The target is a polyisoprenoid-binding protein from a Candidatus Rokubacteria bacterium.

Target sequence: MNAAPPRRAGAARADVTRMAPHGDTLVPASHPQEDTVTTTDRALQTWTIDPVHSSLEFSLEYMGISTFRTGFRAVEGSLTFDAARPEQSAVTASIPVGSVDVTNDRLMGRLMDPDLLGGKDHPTITFQSTQVEVADATRWKVTGDLTINGVTRPVVLDTHYLGQAKSPFSGKTAAGFRAETAIDRAAFGVTWNAAMDTGGAYLGERVHISLMMMAVRQD

Starting minibinder sequence: MERHEVEIVGIPMPGGRVRVKVFLDGKQIQSVLYDPRGRPLRRPDRKVDISDELRRRIERHVRAYVRRYLREGDIPPITVRITAPPPR

Every structure and outcome here was computed, so each verdict reflects a prediction and not a measurement at the bench.

The first variant, A64E, left predicted binding essentially unchanged. Position 64 sits in the binder's helix, where neither alanine nor glutamate made a lasting contact with the target, so the added charge had no obvious partner. The starting sequence remained the best design so far.

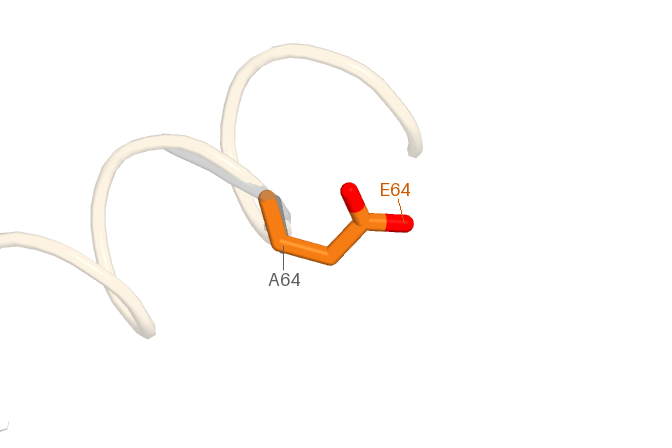
A64E, with no target residue near enough to draw; in the close-ups, the old side chain is gray, the new one orange and target residues blue. Here and below, any dashes link polar atoms that lie close in one sampled model; the discussion ignores those that don't recur across predictions.

R3E, in the binder's first strand, also came out about level and was not kept. The binder shifted on the target, but neither the positive nor the negative side chain engaged it consistently.

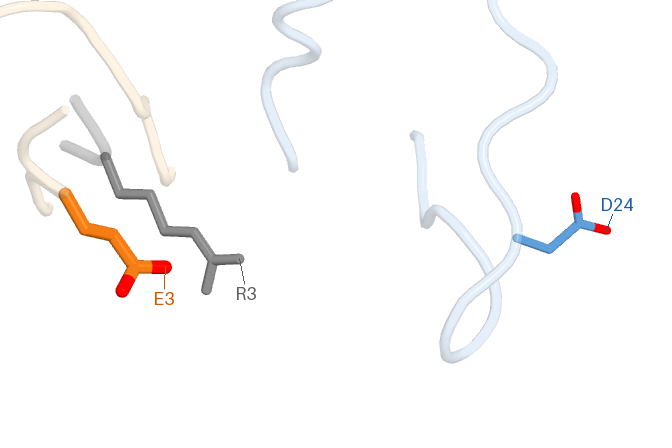
R3E, shown with target residue D24.

With K21N, predicted binding was weaker. From the binder's second strand, K21 had hydrogen-bonded to the backbone of target E87 and S89. Lysine's long, positively charged side chain is well suited to reaching backbone carbonyls, and asparagine may have been too short. The variant could not be placed reliably on the target.

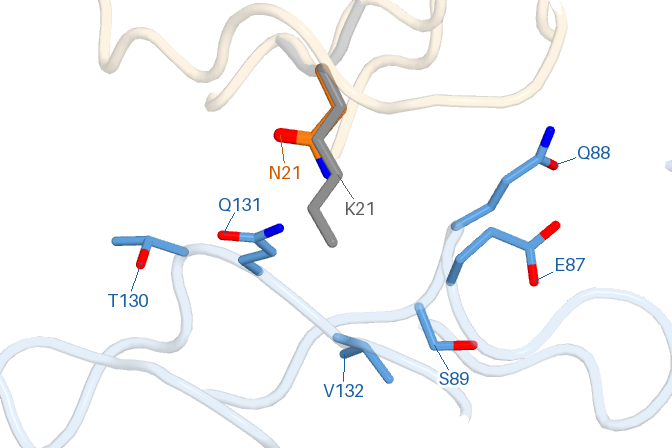
K21N overlaid on the earlier pose, with target E87 to S89 and T130 to V132.

K21T came out far behind in the prediction, again without a trustworthy binding arrangement. Threonine generally suits strands, but like asparagine it is short and neutral. Both results suggest that the target backbone here calls for lysine's reach, its charge, or both.

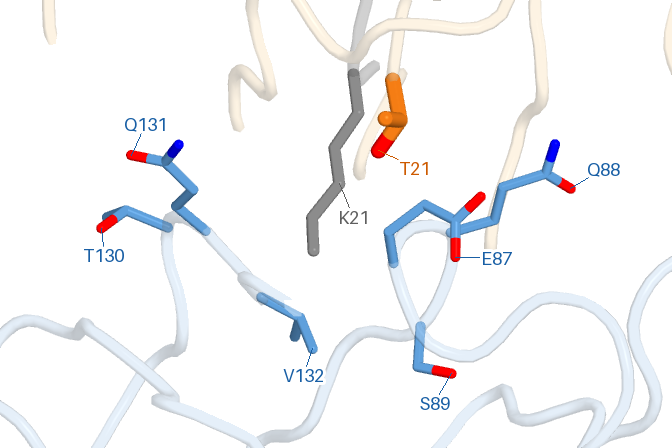
K21T, shown with target E87 to S89 and T130 to V132.

R19Q was predicted to stabilize the complex by a large margin. In the binder's second strand, R19 had hydrogen-bonded to the backbone of target S129 and rested against T130. Glutamine kept only the hydrogen bond, and the binder settled into a different position.

The new contacts appeared along its first strand: the backbones of G10 and P12 bonded to target R42 and T80, and I11 met target Q88, although binder M13 left target Q128. The smaller, neutral side chain may have allowed this strand to seat better. R19Q became the best design so far and was carried forward.

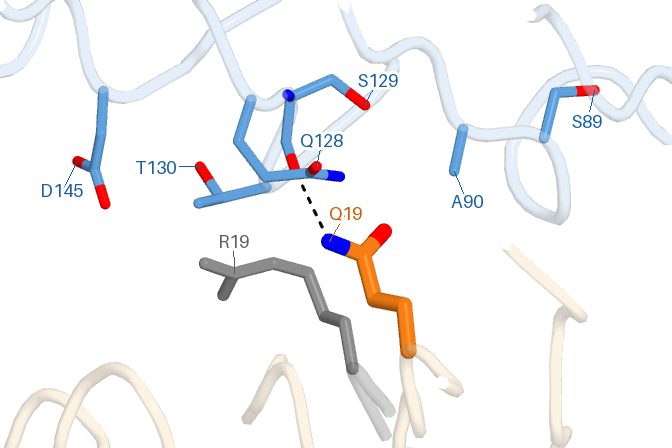
R19Q among target S89, A90, Q128, S129, T130 and D145.

Predicted binding was much weaker with P12Y. Binder P12 had lain against target T80 while hydrogen-bonding to it through its backbone, whereas tyrosine found no stable contact. The binder moved, and its G10, I11 and P14 lost contacts with target R42, Q88 and S78, respectively. Proline's compact, rigid ring may have held this stretch in a shape that fitted the target.

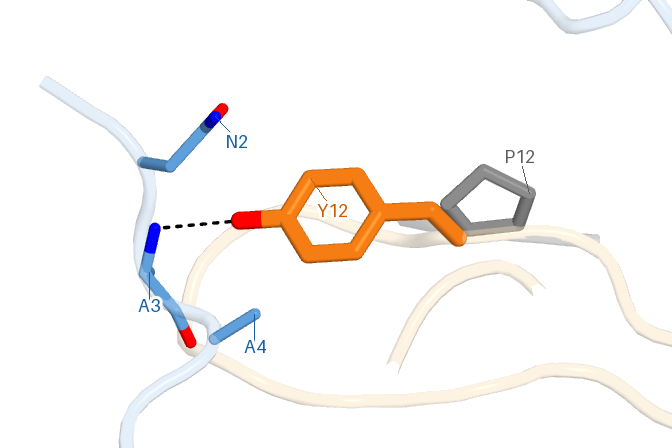
P12Y, with the old binder overlaid on the new pose and target N2, A3 and A4 drawn.

F23Y fell far behind in the prediction. In the second strand, binder F23 had nestled against target E87 and Q88. Tyrosine still touched Q88 and formed a hydrogen bond to the E87 backbone, but the binder shifted. Its P77 picked up target L44, while all three first-strand contacts gained with R19Q disappeared. Accommodating the extra hydroxyl seems to have cost more than the new bond returned.

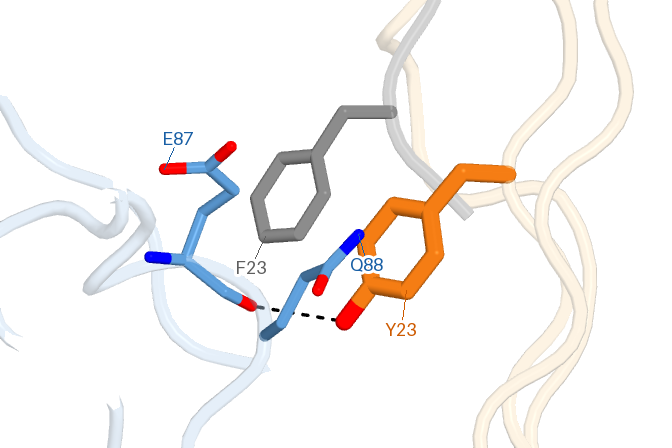
F23Y beside target E87 and Q88.

R42S, in a binder loop, made little difference to predicted binding and was not adopted. The arginine had leaned against target D145 and formed a salt bridge with it, while serine only grazed it. That ion pair apparently contributed little, as is common for charges on flexible loops.

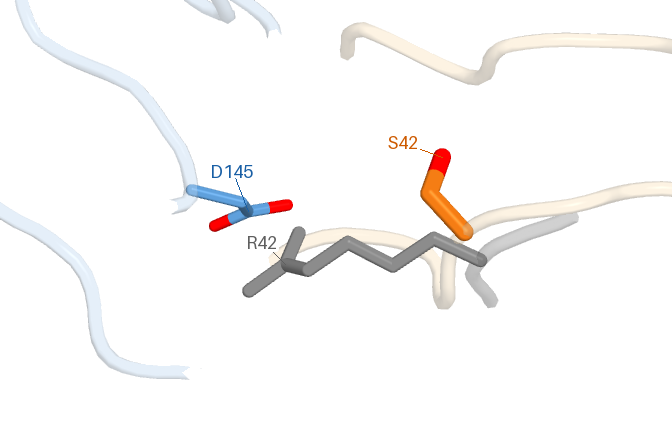
Binder R42S near target D145, with the old binder overlaid on the new pose.

R17K was predicted to destabilize the complex, despite preserving the charge. R17, in the binder's second strand, had only brushed target T92 and Q128, and lysine made no persistent contact. Elsewhere, binder I11 lost target Q88, and P12 lost both its hydrogen bond and its packing with target T80. The effect may therefore have been indirect, through the seating of the neighbouring strand.

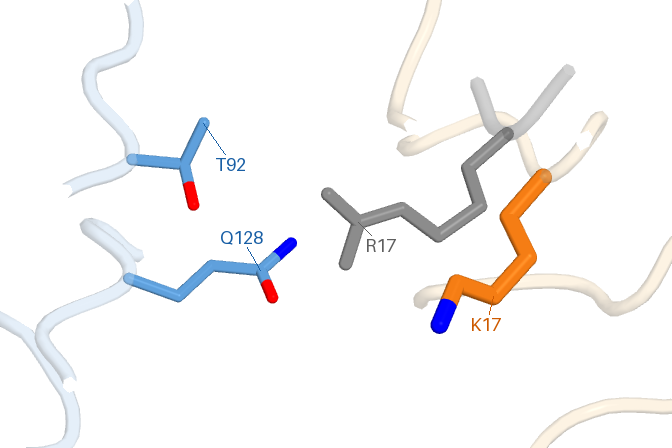
R17K, shown with target T92 and Q128.

R68A came out behind as well. Neither residue at this helix position held a contact with the target, and the only loss was the packing of binder R42 against target D145. Since R42S had been tolerated, the contacts do not explain this result.

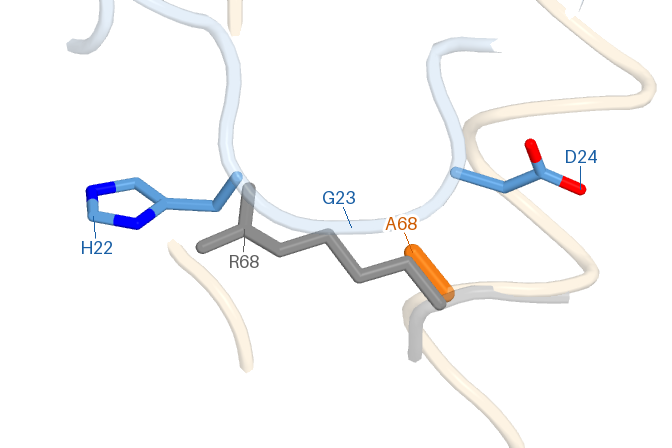
R68A, shown with target H22, G23 and D24.

For P12L, the prediction was far weaker binding. Leucine, like tyrosine, failed to keep the hold on target T80. The binder moved again, separating its G10, I11 and M13 from target R42, Q88 and A90. With both an aromatic and an aliphatic replacement faring poorly, proline's small size or backbone constraint probably mattered more than hydrophobicity.

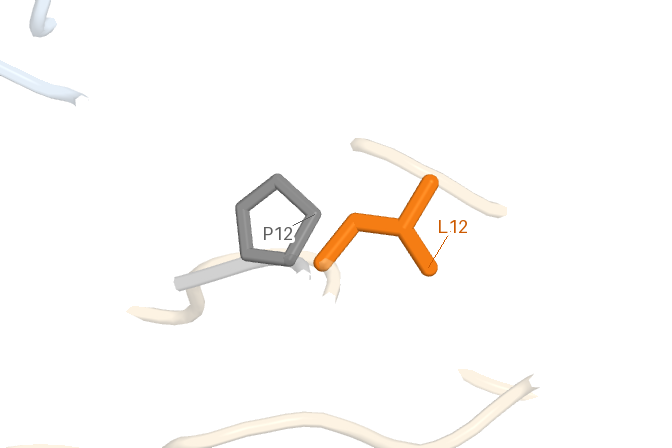
P12L, with the old binder overlaid on the new pose and no target residue near enough to draw.

Q28N weakened predicted binding. From the third strand, binder Q28 had hydrogen-bonded to the backbone of target T130 and lain alongside Q131. Asparagine offers the same amide on a chain one carbon shorter, and it lost the bond and scarcely reached Q131. As the binder shifted, its K21 gained contact with target Q88, but G10, I11 and P12 gave up the contacts won with R19Q. Length appears to have mattered here.

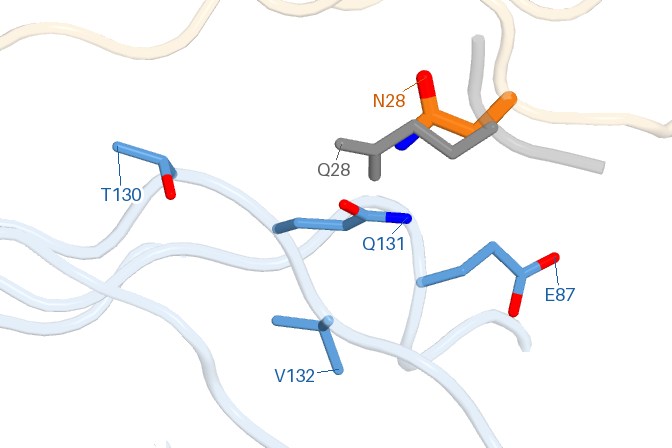
Q28N among target E87, T130, Q131 and V132.

P77N came out ahead in the prediction. In the binder's fourth strand, P77 had formed a backbone-to-backbone hydrogen bond with target T40 and rested against target R42. Asparagine preserved the T40 bond and added hydrogen bonds to target R42 and Q88, while binder P12 gained contact with target L44. An amide can both donate and accept hydrogen bonds, which likely suited this polar patch better than a proline ring. R19Q/P77N became the best design so far.

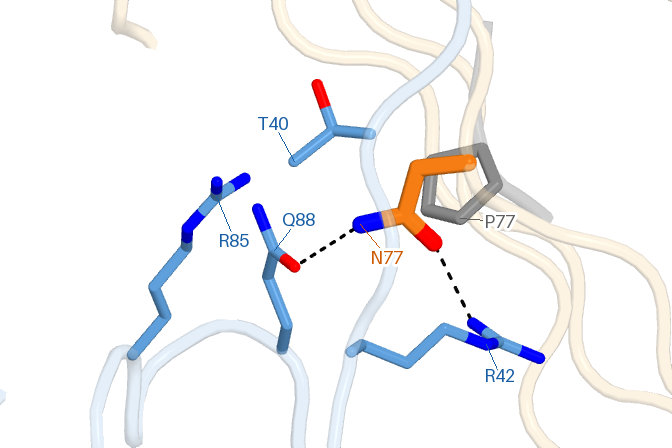
P77N among target T40, R42, R85 and Q88.

Tried on this new background, A64E again produced no appreciable change in predicted binding. As before, neither side chain at this helix position stayed in touch with the target, and the alanine was retained.

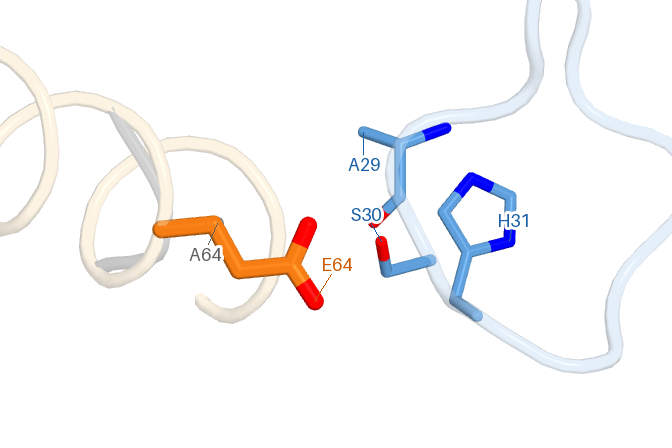
A64E, with the old binder overlaid on the new pose and target A29, S30 and H31 drawn.

N77Q was predicted to destabilize the complex. Glutamine kept the bonds to target T40 and Q88, but merely lay against target R42 where asparagine had hydrogen-bonded to it. Binder E7 and I75 also lost hydrogen bonds to target Q88 and R42, and I11 lost contact with target S89. The extra carbon probably put the amide out of register with this polar network.

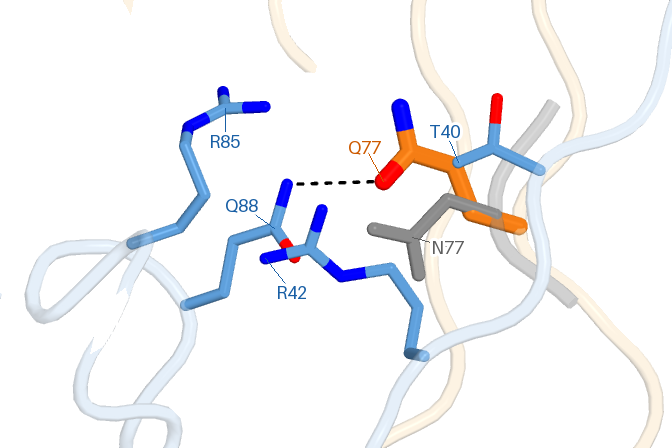
N77Q among target T40, R42, R85 and Q88.

I11E left the design far behind in the prediction. Binder I11 had fitted among target T80, Q88, S89 and A90, and with glutamate there the model found no convincing way to dock the binder. The likely reason is that a hydrophobic side chain gave way to a charge that is costly to bury, with no positive partner among those residues.

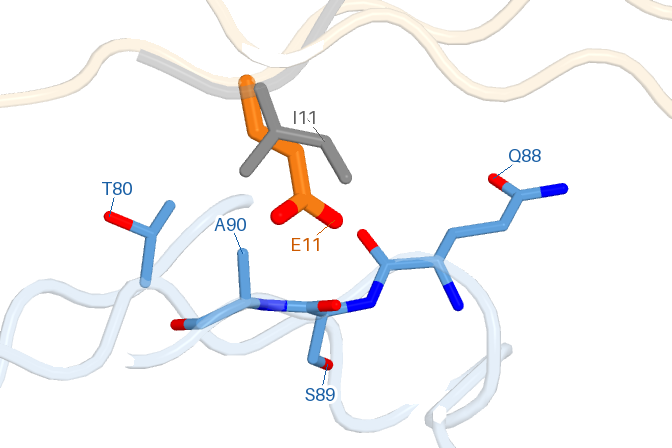
I11E overlaid on the earlier pose, with target T80, Q88, S89 and A90.

The best design overall was R19Q/P77N. It had a confidently modelled interface and was predicted to bind far more strongly than the starting design.

Final sequence: MERHEVEIVGIPMPGGRVQVKVFLDGKQIQSVLYDPRGRPLRRPDRKVDISDELRRRIERHVRAYVRRYLREGDIPNITVRITAPPPR

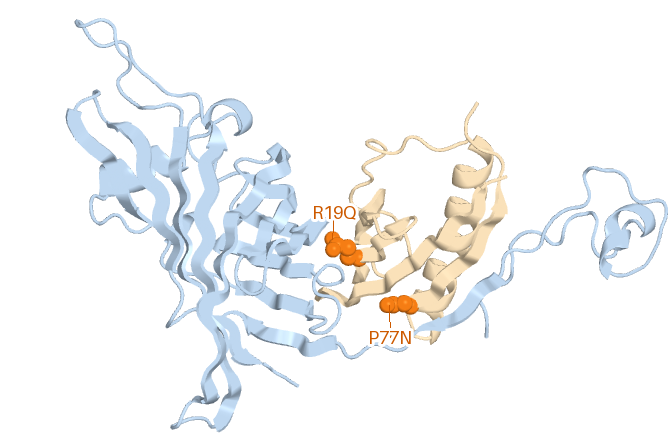
The final complex, with the target in pale blue, the binder in pale orange and the side chains changed from the start as orange spheres.

Against this target, the predictions favor a binder whose first strand lies closely along the surface, with a hydrophobic I11 among target T80, Q88, S89 and A90 and a compact P12 against target T80. Nearby, they prefer phenylalanine over tyrosine at binder position 23, facing target E87 and Q88.

The favored polar side chains have the right reach for their partners. Binder K21 meets the backbone of target E87 and S89, Q19 that of S129, and Q28 that of T130, while the shorter N77 links target R42 and Q88. The binder's fourth strand also pairs with target T36, T38 and T40, and its helix residues R57 and H61 engage target D35, though no variant directly tested the need for these contacts.

The predictions argue against a negative charge at binder position 11, larger residues at 12, shorter ones at 21 or 28, and a longer amide at 77. R17 and R68 were also better left alone despite having little or no direct contact, whereas binder positions 3, 42 and 64 tolerated the changes tried. Above all, the predictions favor keeping the first strand seated, since even conservative mutations elsewhere came out behind when it lost its contacts.